# Substitutions in a minibinder against a surface-adhesin protein E-like domain

A phenylalanine sat at one end of the binding site, in a loop just past the target strand that the binder paired with. The target was a surface-adhesin protein E-like domain-containing protein from Betaproteobacteria, and the binder was an 89-residue minibinder. None of these binders was made or assayed; all structures and binding effects were computed.

Target sequence: MAKMRIQIFFLILFYTLPSFGREENLDKVKVADGKDYVMYYFKSSIKDLPPDWKKVWVLKNFKPGKADISPKVKSNRTNIVFDCVHKTYYTLSSINYTEYDALSKPALQTASGFNPKEGNIDPNSDLMMTFNQVCK

Starting binder: DLLDNIVKIKRVKDKKGDDVLVIVLKVDGDDDDDFNELKKEAFAFAEKLKAKQVIIIAYNGDSDDEDAEENAKQALSLAKRLVKELAKR

Structure prediction before any mutation:
Amino acid sequence: MAKMRIQIFFLILFYTLPSFGREENLDKVKVADGKDYVMYYFKSSIKDLPPDWKKVWVLKNFKPGKADISPKVKSNRTNIVFDCVHKTYYTLSSINYTEYDALSKPALQTASGFNPKEGNIDPNSDLMMTFNQVCK
Amino acid sequence: DLLDNIVKIKRVKDKKGDDVLVIVLKVDGDDDDDFNELKKEAFAFAEKLKAKQVIIIAYNGDSDDEDAEENAKQALSLAKRLVKELAKR
Repeated sequence: MAKMRIQIFFLILFYTLPSFGREENLDKVKVADGKDYVMYYFKSSIKDLPPDWKKVWVLKNFKPGKADISPKVKSNRTNIVFDCVHKTYYTLSSINYTEYDALSKPALQTASGFNPKEGNIDPNSDLMMTFNQVCK
Repeated sequence: DLLDNIVKIKRVKDKKGDDVLVIVLKVDGDDDDDFNELKKEAFAFAEKLKAKQVIIIAYNGDSDDEDAEENAKQALSLAKRLVKELAKR
């Protein structure tokens, strides 16, 4: 009981910090406009992770009927980590929304932990276009 | 409490024999803090179960949200699909 109260106190302290938690919705940069979606990244969301990694939020606005999980899903945000040296990536989380530009409450979120699976970036992909802008 | 929010939990061995834990969570709220708090608790729970990888699927199941039933259906469908795909790898 005493350990639980101490842990809760520390968590509450971290939650009292002020937040500008809307910047990724205001400064999107278009990377691609394809048949299934329009893709952006949020320039102000880019965080450097030493030594050579970068974290970024990516937005997809789906063309009508192109979100594979549900016709009600209109947009998705994905938190991606790029390894700028080895040209690989992994996904920290993915969030589906029922409005364009992530302007709704979250509907569904996935997250991976412990040993996230790194992937190679397809040279001809929208993800490679994002990598080239983020890692430069 | 985390146990009240777990809708489904599956321990799956992938083709390499590594344990992957798939956890479906119902979030009884609609803000990012509710999602993040339950996600942290689910990761801590998964660590005690010593799985090699964990995949969290959390959905907005707030009874006041008109989409709550659809969100649950999507989350369970995604979990079923992920379990099948993991077994192929």

In the starting model, the binder's strand 3 formed backbone hydrogen bonds with target Ala107, Gln109, Ala111 and Gly113. Binder helix 1 lay along the same stretch and reached that phenylalanine, Phe114, while helix 2 faced the region around target Ser70 and Lys72.

Each candidate was built from, and compared with, the best design so far, called the reference. Below, substituted residues belong to the binder and their contact partners to the target.

## Candidate 1: Ala46Asn

Ala46, in helix 1, rested against target Phe114. The Ala46Asn variant was predicted to be a weaker binder than the starting design. No reliable complex emerged, but a larger, polar amide was probably a poor replacement for a methyl group beside an aromatic ring.

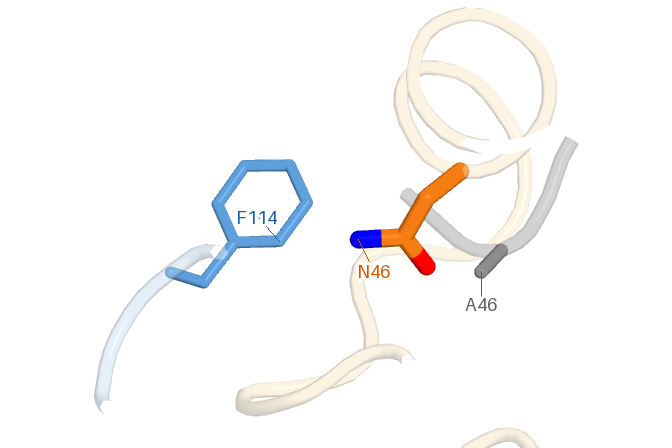
Ala46Asn near target Phe114, with the old side chain in gray, the new one in orange and target residues in blue. Throughout, dashed lines are the polar contacts of just the one model drawn; only those that persist from model to model count as bonds in the text.

## Candidate 2: Phe35Met, Gln53Leu and Arg81Pro

Phe35 in helix 1 packed against target Pro106 and Gln109, Gln53 in strand 3 grazed Ser112 through Asn115, and Arg81 in helix 2 formed a salt bridge with Asp68. In this variant, the predicted interaction was greatly weakened, and the binder's placement was uncertain. Proline may have disrupted helix 2, or the aromatic ring may have been missed; the effects could not be separated.

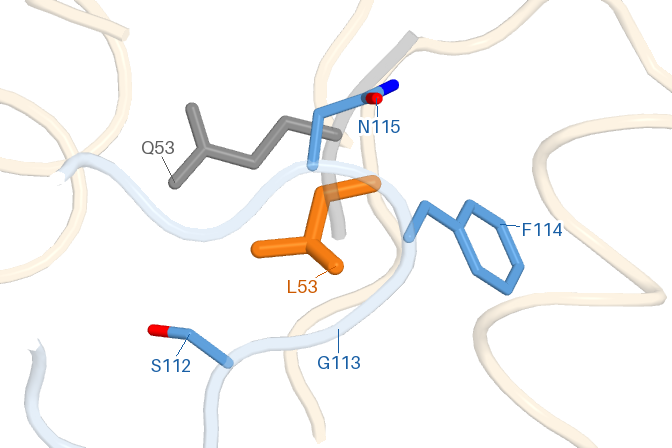
Gln53Leu, overlaid on the reference pose, with target Ser112, Gly113, Phe114 and Asn115.

## Candidate 3: Ala46Glu, Glu47Trp and Val54Gly

Ala46 and Glu47 in helix 1 and Val54 in strand 3 all touched target Phe114. Val54 also packed against Gly113 and paired with its backbone. Against the reference, the variant was computed to bind far more weakly, with no dependable pose. Adding charge and bulk while removing a strand-favoring valine plausibly dismantled the surface around Phe114.

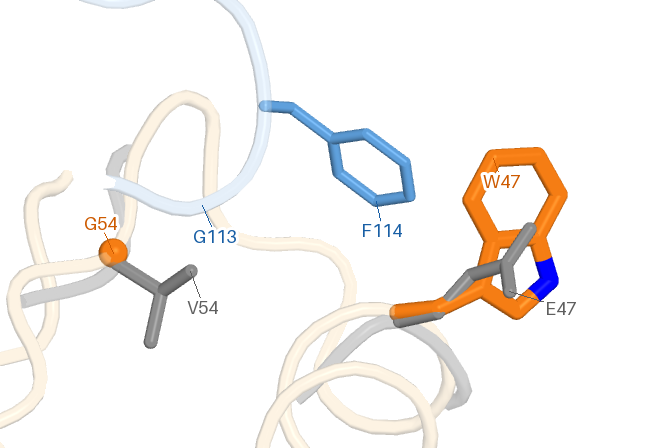
Val54Gly and Glu47Trp beside target Gly113 and Phe114.

## Candidate 4: Lys39Leu

Lys39, in helix 1, hydrogen-bonded to target Gln109 and packed against Ala111. Lys39Leu left the binder's predicted hold tighter, and this candidate became the reference. Leucine packed against Gln109, and binder Asn60 gained packing against Ala107. A nonpolar side chain apparently suited this spot, perhaps because covering a lysine's charge had cost more than its hydrogen bond returned.

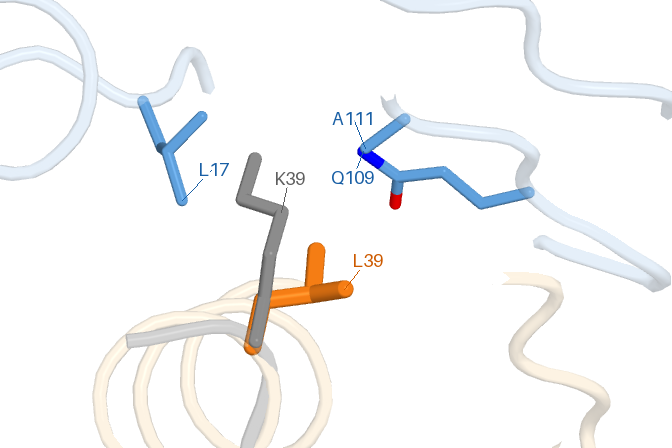
Lys39Leu with target Leu17, Gln109 and Ala111, the old binder overlaid on the new pose.

## Candidate 5: Ala58Leu

Ala58, in strand 3, paired with target Gln109 through its backbone. The Ala58Leu variant was predicted to be the stronger binder and was carried forward. Leucine kept the pairing and added side-chain packing against Gln109, while binder Leu39 now touched Ala111. It likely filled space that alanine had left empty.

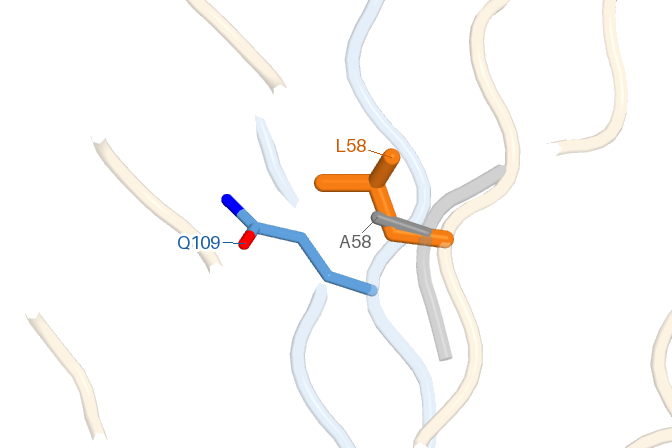
Ala58Leu beside target Gln109.

## Candidate 6: Leu58Phe

Leu58 supplied both backbone pairing and packing at target Gln109. With phenylalanine there, the modelled interaction was sharply weakened, and no credible complex was obtained. The space that accepted leucine was probably too small, or wrongly shaped, for a rigid ring.

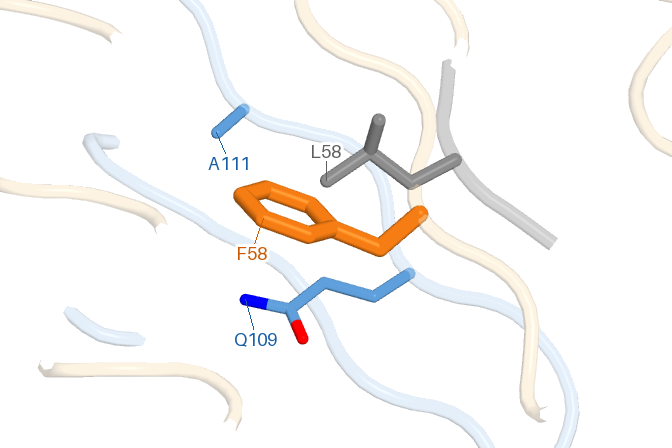
Leu58Phe with target Gln109 and Ala111.

## Candidate 7: Phe35Tyr, Leu78Asp and Arg81Ala

Phe35 lay against target Pro106 and Gln109. In helix 2, Leu78 brushed Leu108 and Thr110, and Arg81 by now only skimmed Asp68. Relative to the reference, predicted binding was far weaker, and the pose was unresolved. The added hydroxyl may have crowded position 35, or aspartate may have destabilized helix 2 beside a nonpolar patch.

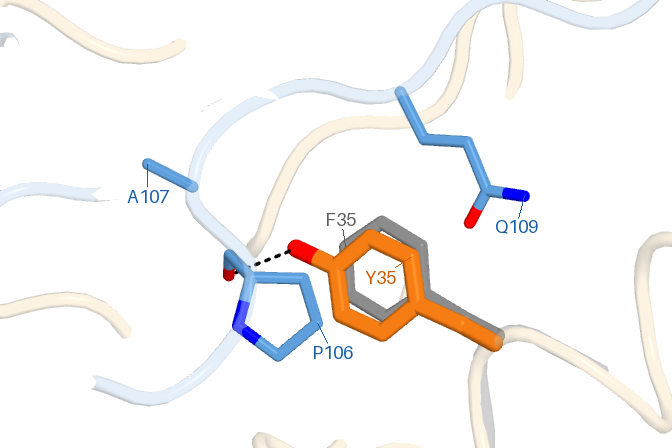
Phe35Tyr with target Pro106, Ala107 and Gln109.

## Candidate 8: Lys52Thr, Ile55Asn and Gln74Trp

Loop residue Lys52 packed against target Asn115 and shared a hydrogen bond with it involving the backbone. Ile55 in strand 3 lightly touched Thr110 through Ser112, and Gln74 in helix 2 packed against Ile69 and hydrogen-bonded to Ser70. The substitutions left the computed hold about as it was, so the reference stayed.

Thr52 kept the bond to Asn115, and Asn55 formed one to Ser112. Trp74 lost its predecessor's hydrogen bond but spread across Ile69, Ser70, Val73, Asn96 and Leu108, and binder Glu70 came against Lys72. Gains and losses may have cancelled.

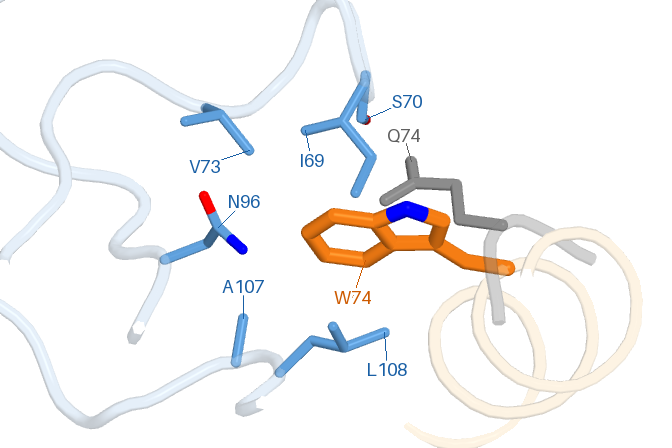
Gln74Trp among target Ile69, Ser70, Val73, Asn96, Ala107 and Leu108.

## Candidate 9: Phe35Val, Ile55Tyr and Asp67Glu

Phe35 covered target Pro106 and Gln109, Ile55 grazed Thr110 through Ser112, and Asp67 in helix 2 packed and formed a salt bridge with Lys72. This variant was predicted to be much the weaker binder and could not be placed reliably. Valine may have left a gap at position 35, although Phe35 was never replaced alone, so its importance remained an inference.

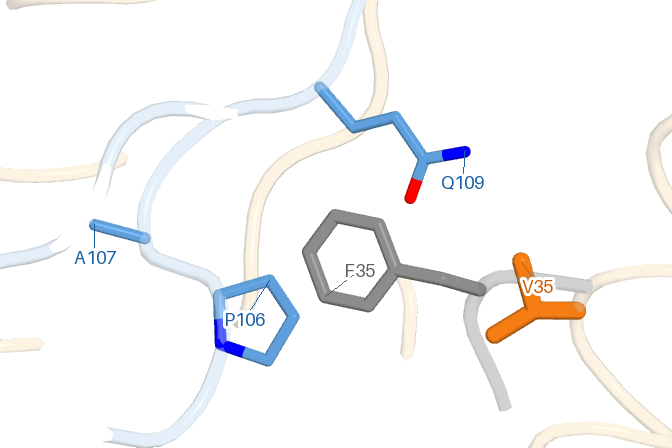
Phe35Val near target Pro106, Ala107 and Gln109.

## Candidate 10: Asn60Tyr

Asn60, in strand 3, paired with the backbone of target Ala107 and packed against it. In the Asn60Tyr variant, the predicted interaction was greatly weakened. Tyrosine kept the pairing and both packed against and hydrogen-bonded to Lys105, which also gained a salt bridge with binder Asp65. Packing on Ala107 was lost, as was that of binder Phe43 on Ala111. The ring may have shifted the binder, but these contacts did not explain so large a drop.

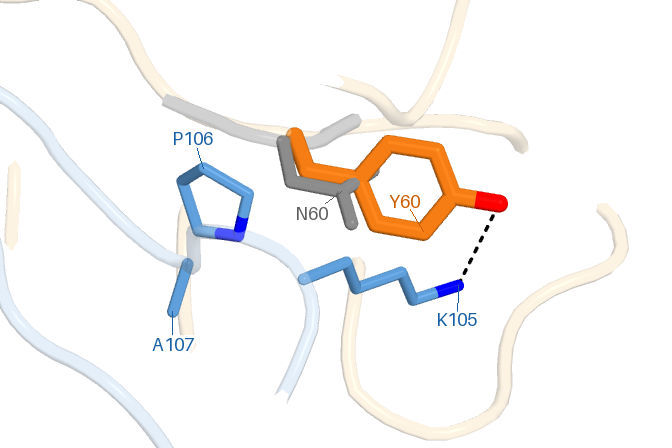
Asn60Tyr with target Lys105, Pro106 and Ala107, the old binder overlaid on the new pose.

## Candidate 11: Ile57Asp

Ile57, in the middle of strand 3, packed against target Leu108. Compared with the reference, Ile57Asp was computed to be far weaker and gave no trustworthy pose. Aspartate favors strands poorly and would put a charge against a leucine, so both strand pairing and packing may have suffered.

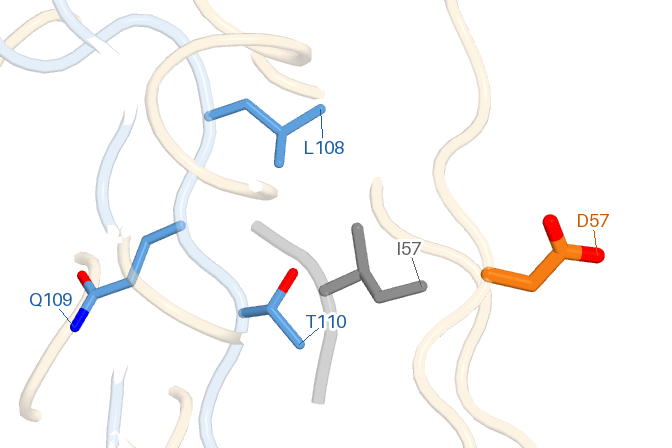
Ile57Asp, overlaid on the reference pose, with target Leu108, Gln109 and Thr110.

## Candidate 12: Leu58Arg

Leu58 sat against target Gln109 within the paired strands. Leu58Arg left the predicted hold far looser, without a well-defined complex. Together with the alanine and phenylalanine results, this suggested a confined space suited to a medium aliphatic side chain, where arginine would be too long and its charge hard to accommodate.

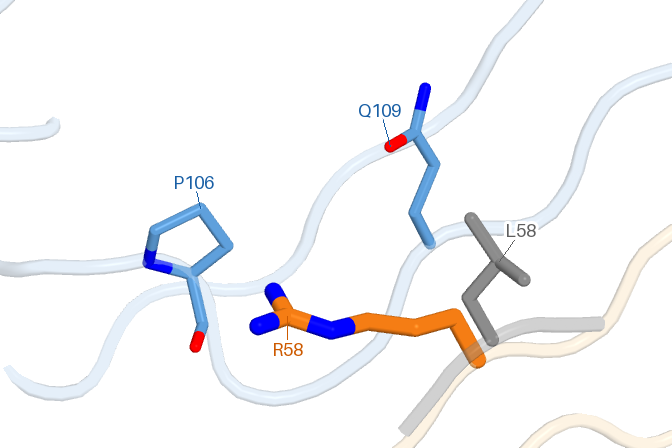
Leu58Arg, overlaid on the reference pose, near target Pro106 and Gln109.

## Candidate 13: Phe43Trp

Phe43, in helix 1, lay over target Ala111, Ser112 and Gly113. The Phe43Trp variant was predicted to be the weaker binder. Tryptophan kept those contacts and reached Phe114, but binder Ala46 lost its packing on Phe114, Val54 its packing on Gly113, and Gln74 its hydrogen bond to Ser70. The larger ring seemed to gain surface by prying its neighbors away from the target.

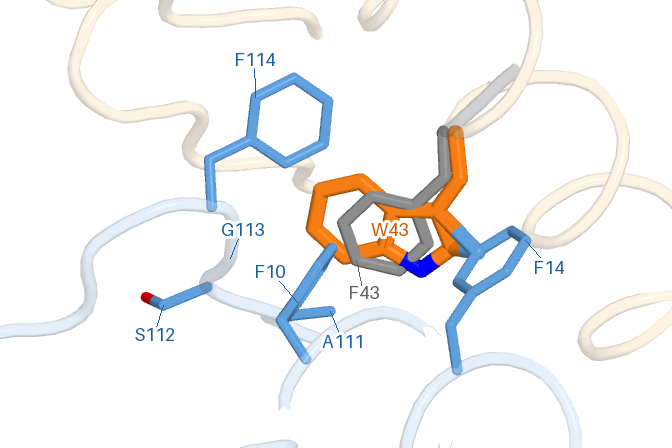
Phe43Trp with target Phe10, Phe14 and Ala111 through Phe114, the old binder overlaid on the new pose.

## Candidate 14: Asp32Glu, Asp67His and Gln74Glu

Asp32 in helix 1 touched target Pro106. In helix 2, Asp67 packed and formed a salt bridge with Lys72, while Gln74 contacted Ile69 and hydrogen-bonded to Ser70. In this variant, the predicted interaction was strengthened, and all three substitutions entered the reference.

Glu32 still touched Pro106 but also made salt bridges with Arg22 and Arg77 and a hydrogen bond to Tyr97. His67 retained only packing on Lys72. Glu74 took over that salt bridge and kept the bond to Ser70, and binder Asn71 gained a hydrogen bond to Lys72. Better reach and placement of negative charge probably helped, though no substitution could be credited individually.

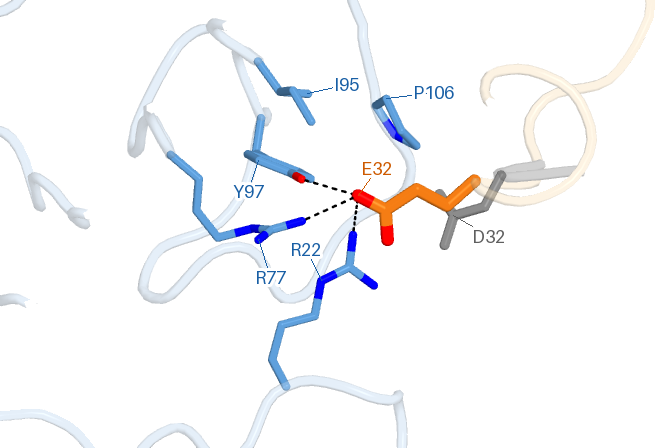
Asp32Glu with target Arg22, Arg77, Ile95, Tyr97 and Pro106.

## Candidate 15: Lys52Thr, Gln53Trp and Asn60Phe

Lys52 packed and hydrogen-bonded with target Asn115, Gln53 skimmed Gly113 through Lys117, and Asn60 paired with and packed against Ala107. Set against the reference, modelled binding was far weaker.

Thr52 bonded to Asn115 backbone to backbone, and Trp53 hydrogen-bonded to Ser112 and packed against Pro116 and Lys117. Phe60 kept its pairing but packed on Lys105, while binder Asp30 lost its packing and salt bridge with that lysine. The resemblance to Asn60Tyr made the ring at position 60 a likely, but unproven, cause.

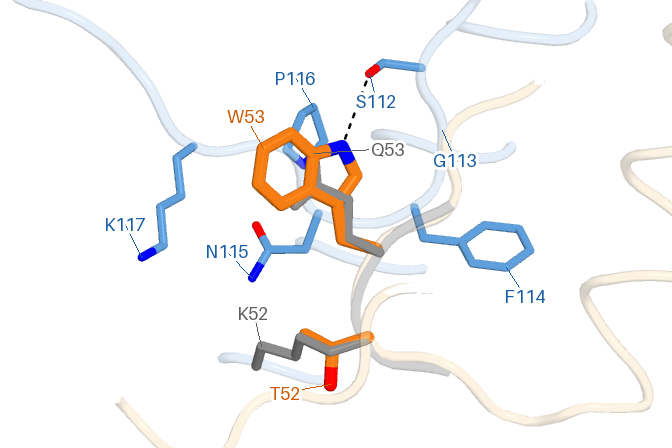
Gln53Trp and Lys52Thr beside target Ser112 through Lys117, the old binder overlaid on the new pose.

## Candidate 16: Lys52His, Gln53Thr and Asn60Val

Lys52 engaged target Asn115, Gln53 lay loosely beside the same loop, and Asn60 held Ala107. These substitutions left the computed hold much looser and the binder's position in doubt. Valine is small, so if position 60 was responsible, bulk was not the whole explanation; asparagine's shape or polarity may have mattered.

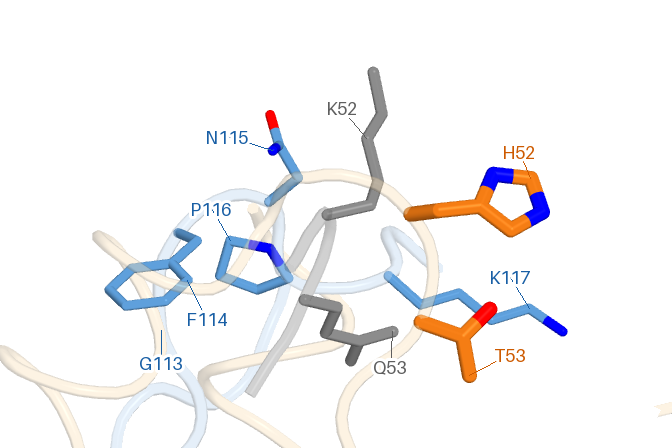
Gln53Thr and Lys52His, overlaid on the reference pose, with target Gly113 through Lys117.

## Candidate 17: Ile56Leu

Ile56, in strand 3, paired with the backbone of target Ala111. The Ile56Leu variant was predicted to be neither clearly stronger nor weaker, and was not kept. The pairing persisted, although binder Leu58 lost its packing on Gln109. A similar aliphatic side chain presumably sufficed because the contact ran through the main chain.

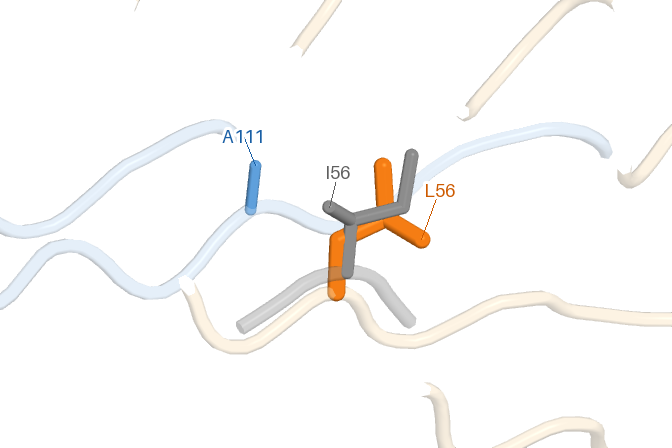
Ile56Leu beside target Ala111.

## Candidate 18: Lys52Gln

Lys52, just before strand 3, packed and hydrogen-bonded with target Asn115. With Lys52Gln, the predicted interaction was essentially preserved, and the reference was unchanged. Glutamine lost the packing but kept the hydrogen bonding, now including a backbone-to-backbone bond. The lysine's charge therefore appeared dispensable.

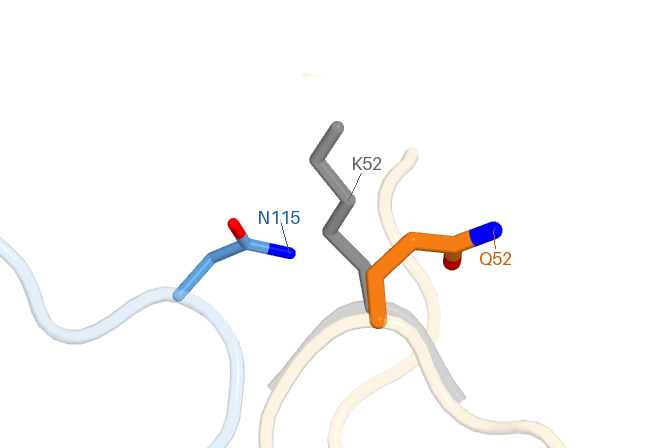
Lys52Gln beside target Asn115.

## Candidate 19: Ala46Gly

Ala46 presented its methyl group to target Phe114. Against the reference, Ala46Gly was predicted to bind more weakly. Glycine hardly reached the ring, and binder Lys52 and Val54 lost their packing on Asn115 and Gly113, respectively. Glycine may also have loosened helix 1. Since asparagine had lost too, the position seemed to need a small nonpolar side chain.

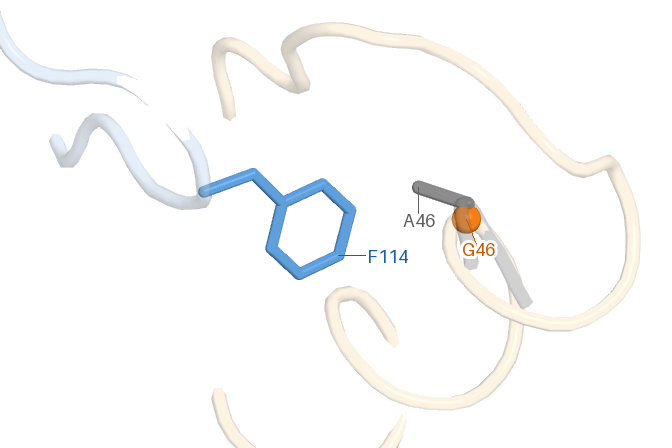
Ala46Gly beside target Phe114.

## The final design

The best design was candidate 14, carrying Asp32Glu, Lys39Leu, Ala58Leu, Asp67His and Gln74Glu. It was predicted to bind far better than the starting design, with a confidently modelled interface.

Final binder: DLLDNIVKIKRVKDKKGDDVLVIVLKVDGDDEDDFNELLKEAFAFAEKLKAKQVIIILYNGDSDDEHAEENAKEALSLAKRLVKELAKR

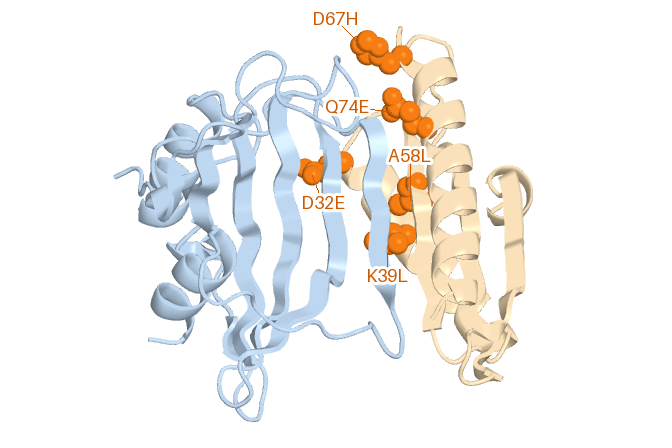
The final complex, with the target in pale blue, the binder in pale orange and the side chains that differ from the start as orange spheres.

## What the predictions favored for this target

The predictions favored a binder strand paired along the target's edge, with Val54, Ile56, Leu58 and Asn60 bonded to the backbones of target Gly113, Ala111, Gln109 and Ala107. Around this strand, they favored closely fitted nonpolar side chains: leucines at binder positions 39 and 58 near target Gln109 and Ala111, phenylalanine at 43 over Ser112 and Gly113, and alanine at 46 against Phe114. Ile57 and Asn60 were best left in place, and probably Phe35 too. Positions 52 and 56 tolerated conservative changes.

On the flanks, the favored design placed acidic side chains against the target's basic ones: binder Asp30 at Lys105, Glu32 at Arg22 and Arg77, and Glu74 at Lys72. The two glutamates were supported only as part of a group with His67.

The predictions argued against larger aromatic side chains at binder positions 43, 58 and 60, aspartate at 57, arginine at 58, and asparagine or glycine at 46. Extra contacts did not by themselves improve predicted binding, particularly when a bulky residue made them at its neighbors' expense.